Researcher: One glutamate, on a strand of the target, touches three side chains of the starting nanobody. The target is the nucleotide exchange factor GrpE from Sutterellaceae, possibly just one domain.

Target: MPSEQQLTKAIINMAVEAWHFKEAFEQMIAKAKPEDQVRYRNQLKWSLQRTKEALATAGLHVADIPEGMPFNPSLKITAVNMDEFEPGDDIVIEQVLEPTILTADNRIAHIGSATLATAAEFNATSEPA

Starting nanobody: QVQLQESGGGLVQAGGSLRLSCTYSGQTFLVYAFGWFRQAPGKERETVATITLKVGRTQYADAVKGRFTISRDNAKDTVYLEMNSLKPEDTAVYYCASLRYISGRLQVLNWGQGTQVTVSS

Structure prediction before any mutation:
């Protein structure tokens, strides 16, 4: 029988993979026919809520670190390209590569990772070329 | 899972120009960046240029800075390498690649088949 430690690691791994599937599914929704997009978003929303509830039963939750959020070193996420920036740069989370999973008391159960960009670079991608 | 197809290679005289194209298809949710790499006979494959998918930040090998430009057109799912002021030492097979972070390191996820660029003196 697996240990409690092994079961917790398995739950975390499943949560990380479900997060990746969510990202892939959002891309698929964006390419679907407009009449289907609302239904698919509702299905995704329902699935994400049930996943959140399952993690909460294990005393876990996904840290809320959205793309575009100002970066600071106290964020509970690993920045993989921090060395590309200078002190004083206005830095934001560009892309979350792997989510951070926290315990109910907000201690790190699994450290995620993200890339950084300057706020200017990030905001420029929201305008038409 | 990402399929890559290069085109635009050929024979060109030194000082000339050439534009390579790389059309990609499939799922890009794992892709952080696209890149052009090259391999000359008897040498290791080397990075030429990269462009990130989200914000479009570019990086270039020192040997090509100021002569090559990487760009992409999201509407056409295509990455370009515009090569100007070509030199005989630019002769190589050029490969398009998709890149992903794995364990904090940027690694090639998929390679294209390659296109030959030959620069004659």
């Amino acid at each position: 029988m697996p240990s409690e430690q092994q079961l917790t690691k398995a739950i975390i791994n499943m949560a990380v993979e479900a997060w990746h599937f969510k990202e892939a599914f959002e891309q698929m929704i964006a390419k679907a026919k407009p009449e289907d997009q609302v239904r698919y978003r509702n299905q995704l929303k329902w699935s994400l809520q049930r996943t959140k509830e399952a993690l909460a039963t294990a005393g876990l939750h996904v840290a809320d670190i959205p793309e575009g959020m100002p970066f600071n070193p106290s964020l509970k996420i690993t920045a993989v390209n921090m060395d590309e920036f200078e002190p004083g740069d206005d830095i934001v989370i560009e892309q979350v590569l792997e989510p951070t999973i926290l315990t109910a008391d907000n201690r790190i159960a699994h450290i995620g990772s993200a890339t950084l960009a300057t706020a200017a670079e990030f905001n420029a991608t929201s305008e038409p070329a | 899972q990402v399929q890559l197809q290069e085109s635009g290679g050929g024979l060109v005289q030194a000082g000339g120009s050439l534009r390579l194209s790389c059309t990609y298809s499939g799922q890009t949710f794992l892709v952080y960046a696209f890149g052009w790499f090259r391999q000359a006979p008897g040498k290791e494959r080397e990075t030429v240029a990269t462009i990130t998918l989200k914000v479009g930040r570019t990086q270039y090998a020192d040997a090509v800075k100021g002569r090559f430009t990487i760009s992409r057109d999201n509407a056409k799912d295509t990455v370009y390498l515009e090569m100007n002021s070509l030199k005989p030492e630019d002769t190589a097979v050029y490969y398009c690649a998709s890149l992903r972070y794995i364990s904090g390191r940027l690694q090639v996820l998929n390679w294209g088949q390659g296109t030959q660029v030959t620069v004659s003196s």

Modeller: That is the target's Glu94, met by the binder's Tyr32, Lys54 and Val55, numbering sequentially along each chain. The structures here are computed, so every effect on binding is a prediction.

Researcher: What about changing the binder's valine 55 to serine and glycine 104 to tryptophan? Val55, in CDR2, rests against the target's Glu94, Ala117, Glu121, Phe122 and Thr125. Gly104, in CDR3, grazes its Val80.

Modeller: This variant is inferior by the score. Ser55 hydrogen-bonds to Glu94 and Thr125, and Trp104 lies against the target's Thr78 and Val80. Losing the nonpolar contact with Ala117 and Phe122 may outweigh those additions, though either change could be responsible.

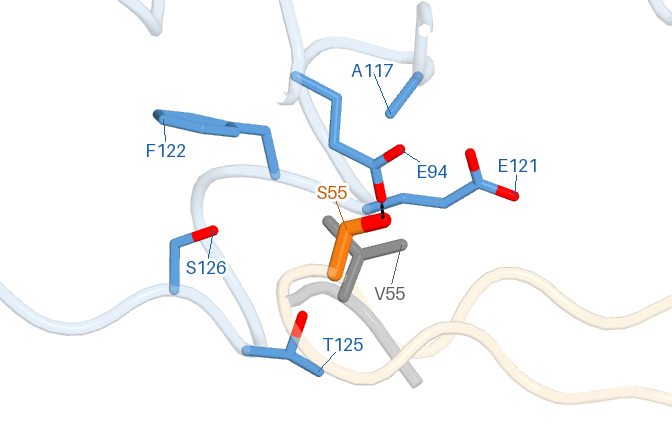
Valine 55 to serine near Glu94 and Phe122, with the old side chain gray, the new one orange and target residues blue. Dashes in these pictures mark polar contacts in a single prediction; the description keeps to bonds found in a majority of the models.

Researcher: And lysine 54 to arginine with valine 55 to glycine? Lys54 forms a salt bridge with the target's Glu67 and touches its Glu94 and Gln95.

Modeller: A large predicted loss, with no reliable binding pose. Arginine keeps the charge, so I suspect glycine, which removes valine's packing and can loosen a loop.

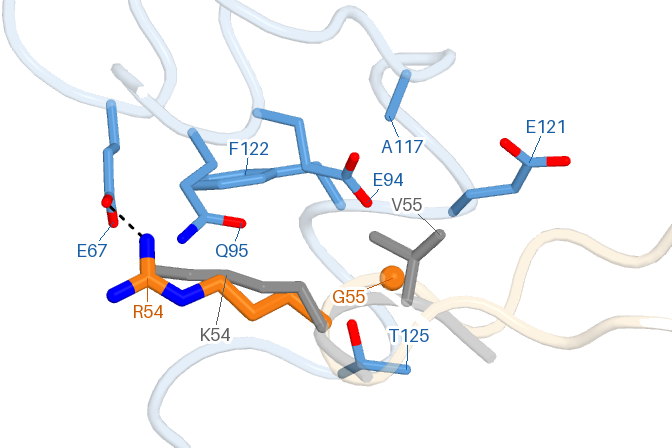
Lysine 54 to arginine and valine 55 to glycine, with the target's Glu67, Glu94 and Phe122.

Researcher: In CDR1, Val31 only brushes the target's Gln95. What does valine 31 to isoleucine do?

Modeller: It is predicted to be harmless, with no clear gain. Isoleucine touches Gln95 just as faintly, so the extra carbon apparently finds nothing to fill. The starting design remains our template, the best so far.

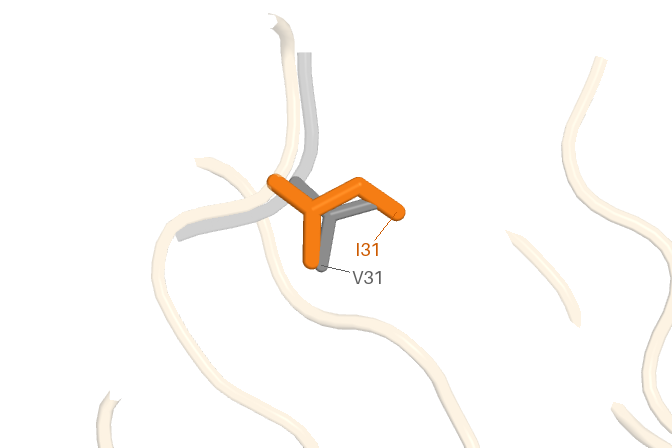
Valine 31 to isoleucine, with no target residue near enough to draw.

Researcher: Its neighbor Leu30 has no lasting contact with the target. How about leucine 30 to proline?

Modeller: That is predicted to be helpful, and Pro30 enters the template. It makes no lasting contact either, though the binder's Arg57 gains a hydrogen bond to the backbone of the target's Glu84. Proline restricts the backbone and may steady CDR1, but the contacts don't establish that.

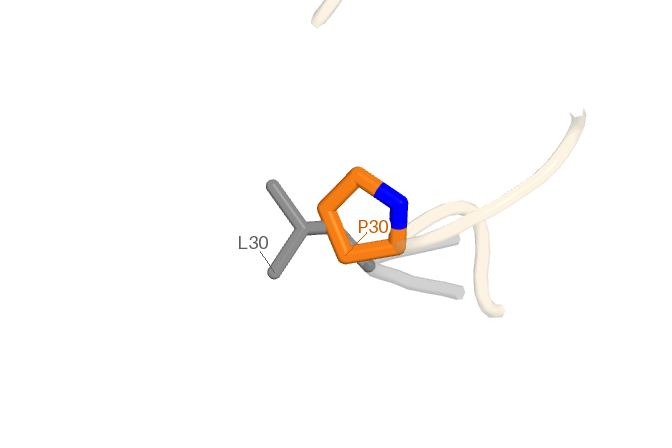
Leucine 30 to proline, with no target residue within drawing range.

Researcher: What of valine 55 to threonine and glycine 104 to leucine? Val55 still sits by the target's Glu94 and Phe122, and Gly104 hardly reaches its Val80.

Modeller: The pair is superior by the score, and both carry forward. Thr55 hydrogen-bonds to Glu94 while keeping contact with Phe122, and Leu104 settles against Val80. The pose shifts: the binder's Pro30 meets the target's Ala24, Thr52 bonds to Glu94, and Val31 replaces Phe29 in making a backbone bond to the target's Gln27. Threonine offers serine's hydroxyl with valine's branching, which plausibly suits this partly polar spot, but the credit can't be divided.

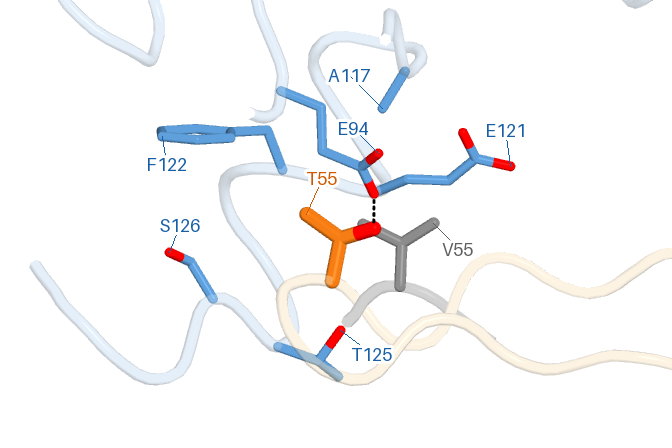
Valine 55 to threonine beside the target's Glu94, Ala117 and Phe122.

Researcher: Consider phenylalanine 29 to isoleucine with arginine 57 to asparagine. Phe29 lies on the target's helical Ala24, Gln27 and Met28. Arg57 forms salt bridges with its Glu84 and Glu121 and touches Phe85 and Ala117.

Modeller: The variant is far inferior by the score. Ile29 loses hold of the helix, and Asn57 makes only a hydrogen bond to Glu94. A short, neutral side chain cannot pair with two glutamates, which probably accounts for much of the drop.

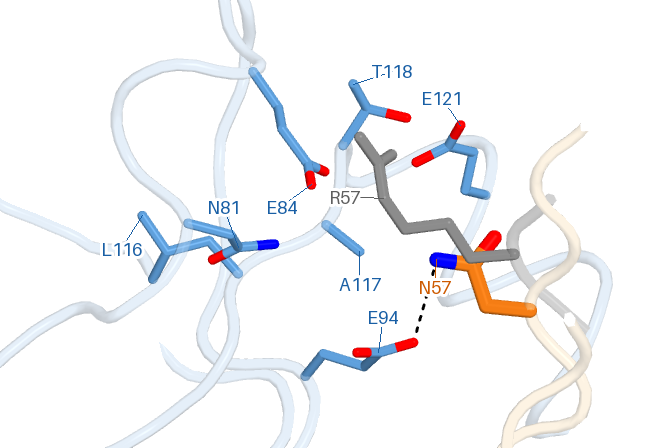
Arginine 57 to asparagine among the target's Glu84, Glu94 and Glu121.

Researcher: From the same contacts, what about phenylalanine 29 to valine and arginine 57 to proline?

Modeller: That is predicted to be very harmful too. The pose moves, Val29 has no stable contact, and Pro57 touches the target's Glu94, Ala117 and Glu121 without salt bridges. Packing seems a poor substitute for charge, although both these variants also remove the ring at 29.

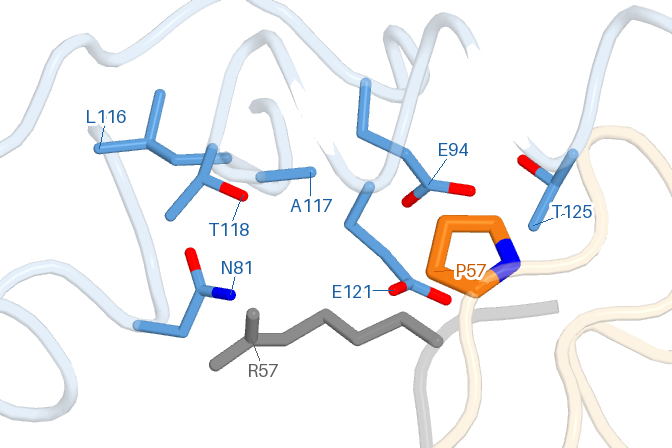
Arginine 57 to proline near the target's Glu94, Ala117 and Glu121.

Researcher: Pro30 now rests on the target's Glu23 and Ala24. What if we change proline 30 to leucine?

Modeller: A predicted loss. Leu30 only skims the target's Gln27, and the backbone bond to that residue passes from the binder's Val31 back to Phe29. Proline appears to seat the loop better against the helix.

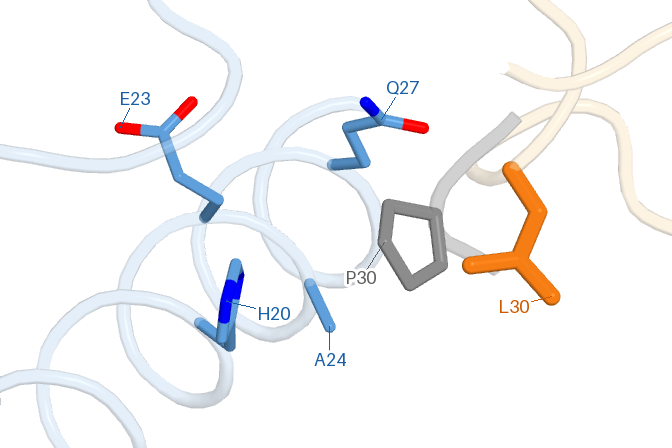
Proline 30 to leucine opposite the target's Glu23, Ala24 and Gln27.

Researcher: And phenylalanine 29 to tyrosine with leucine 104 to asparagine? Phe29 covers the target's Ala24, Gln27 and Met28, while Leu104 touches its Val80.

Modeller: Together they give a predicted gain and become the template. Asn104 keeps the Val80 contact and adds a hydrogen bond to the target's Ser113, while Tyr29 scarcely reaches Gln27. The new bond is a plausible cause, though it isn't isolated. The ring's packing on the helix seems dispensable, which strengthens the case that losing Arg57 hurt earlier.

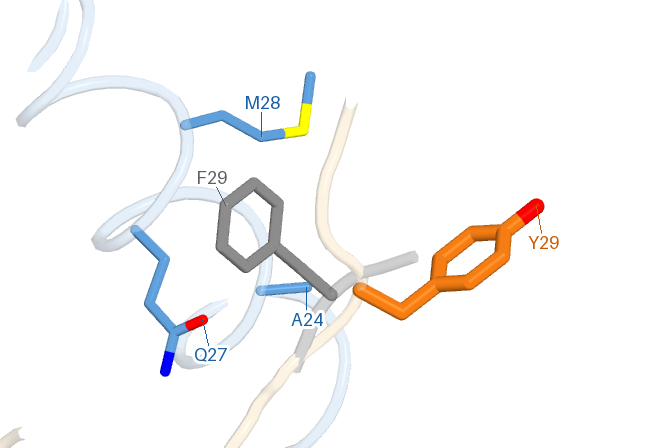
Phenylalanine 29 to tyrosine by the target's Ala24, Gln27 and Met28.

Researcher: How does tyrosine 32 to glycine fare with asparagine 104 to leucine? Tyr32 hydrogen-bonds to the target's Glu94 and lies against its Thr115. Asn104 contacts its Val80 and Ser113.

Modeller: It is predicted to be severely harmful, and no dependable pose emerges. Leu104 was compatible with an earlier template, so removing Tyr32's ring and hydroxyl is the likelier cause.

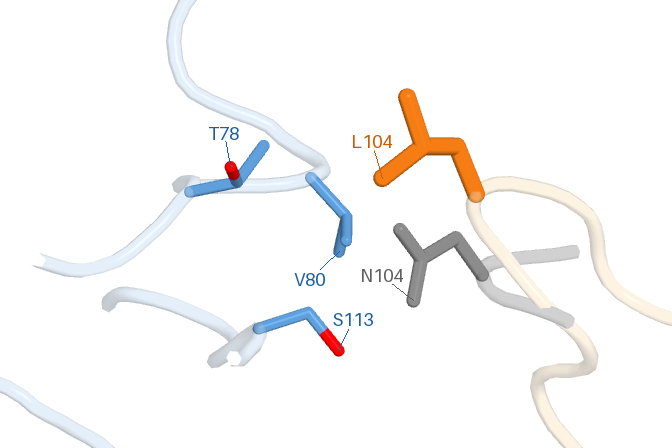
Asparagine 104 to leucine with the target's Thr78, Val80 and Ser113.

Researcher: With Tyr29 and Asn104 in place, Pro30 still touches the target's Glu23 and Ala24. What does proline 30 to leucine do here?

Modeller: Again it is inferior by the score. Leu30 keeps no regular contact, Val31 loses its backbone bond, and the binder's framework Asp77 loses a salt bridge to the target's Lys31. The effect seems to spread beyond the changed residue.

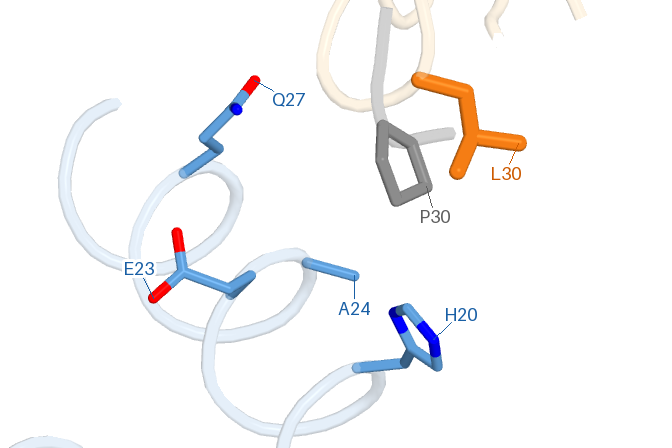
Proline 30 to leucine near the target's His20, Glu23 and Ala24.

Researcher: Take tyrosine 29 to valine and tyrosine 101 to threonine. Tyr29 grazes the target's Gln27, and Tyr101, in CDR3, spans its Val80, Leu97 and Thr115.

Modeller: The predicted loss is large, and the model finds no convincing pose. Threonine is probably too small to cover that mostly nonpolar patch, though Val29 may contribute by altering CDR1.

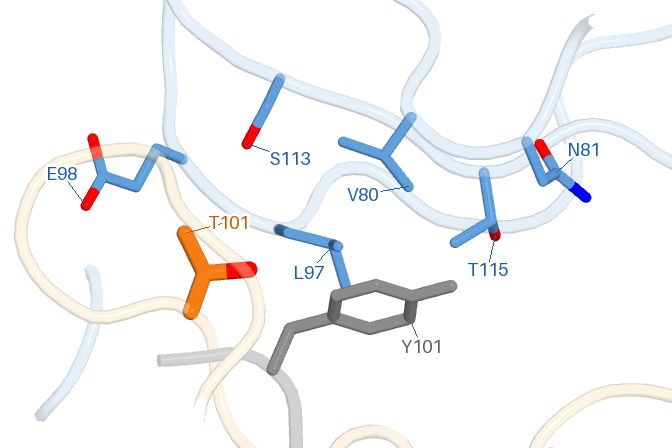
Tyrosine 101 to threonine over the target's Val80, Leu97 and Thr115.

Researcher: What about proline 30 to isoleucine, at that same contact with the target's Glu23 and Ala24?

Modeller: This is predicted to be harmful. Ile30 fails to stay on the helix, and the backbone bond to the target's Gln27 moves from Val31 to Tyr29. Leucine and isoleucine both fall short, suggesting that proline's shape matters more than hydrophobicity.

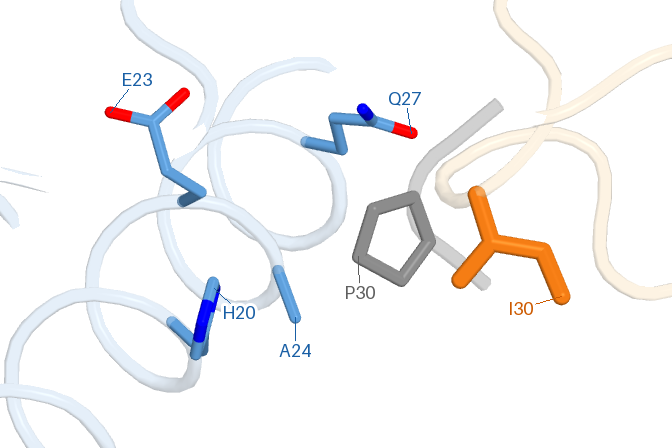
Proline 30 to isoleucine facing the target's Glu23, Ala24 and Gln27.

Researcher: And tyrosine 32 to proline with threonine 55 to glycine? Both hydrogen-bond to the target's Glu94. Tyr32 also touches its Thr115, and Thr55 its Phe122.

Modeller: By the score, that is greatly inferior. The binder shifts, neither replacement makes more than glancing contact, and its Thr52 also lets go of Glu94. Arg57 picks up a salt bridge there, which apparently cannot make up for the three lost hydroxyl bonds.

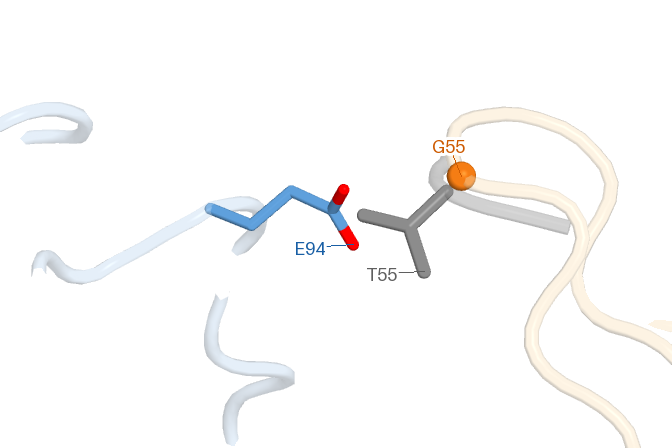
Threonine 55 to glycine by the target's Glu94, with the old binder overlaid on the new pose.

Researcher: What about asparagine 104 to glutamate and arginine 105 to glutamate? Asn104 meets the target's Val80 and Ser113, while Arg105 has no persistent contact.

Modeller: The result is a predicted loss. Glu104 keeps Val80 but drops the Ser113 bond, and Glu105 stays out of contact. The missing bond could explain it, as could extra negative charge near a glutamate-rich site.

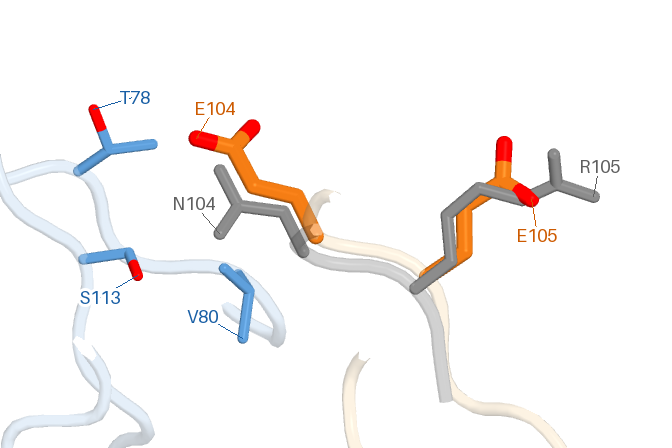
Asparagine 104 to glutamate and arginine 105 to glutamate, with the target's Thr78, Val80 and Ser113.

Researcher: Which design is best overall?

Modeller: The template carrying Tyr29, Pro30, Thr55 and Asn104. It is far superior to the start by the score, and its interface is confidently predicted.

Final nanobody: QVQLQESGGGLVQAGGSLRLSCTYSGQTYPVYAFGWFRQAPGKERETVATITLKTGRTQYADAVKGRFTISRDNAKDTVYLEMNSLKPEDTAVYYCASLRYISNRLQVLNWGQGTQVTVSS

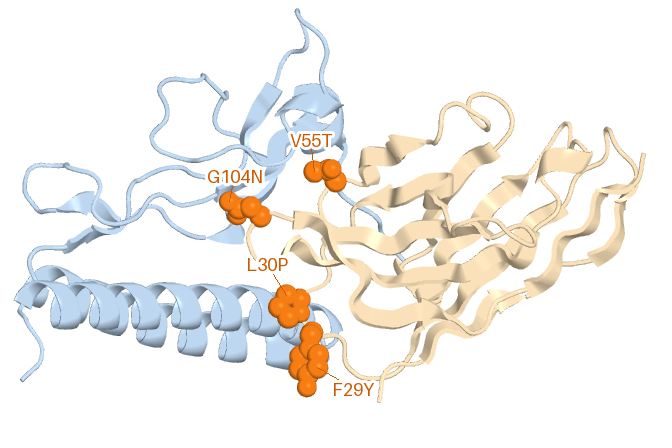
The final complex, with the target pale blue, the binder pale orange and changed side chains as orange spheres.

Researcher: So what does this target want from a binder?

Modeller: The predictions favor hydroxyls around its Glu94, supplied by the binder's Tyr32, Thr52 and Thr55, with enough bulk at 55 to reach its Phe122. They favor positive charges facing its other glutamates: Lys54 for Glu67, and Arg57 for Glu84 and Glu121. Its Val80, Leu97 and Thr115 suit a broad ring like Tyr101, and its Ser113 a neutral hydrogen-bonding partner like Asn104. Against its helix, proline at 30 is the best-supported choice, because that position is changed on its own.

The evidence against other choices comes mostly from paired changes, so it is less certain. The predictions disfavor shrinking the binder's Tyr32 or Tyr101, putting glycine at 55, removing the charge at 57, using small aliphatic residues at 29, and placing glutamates at 104 and 105.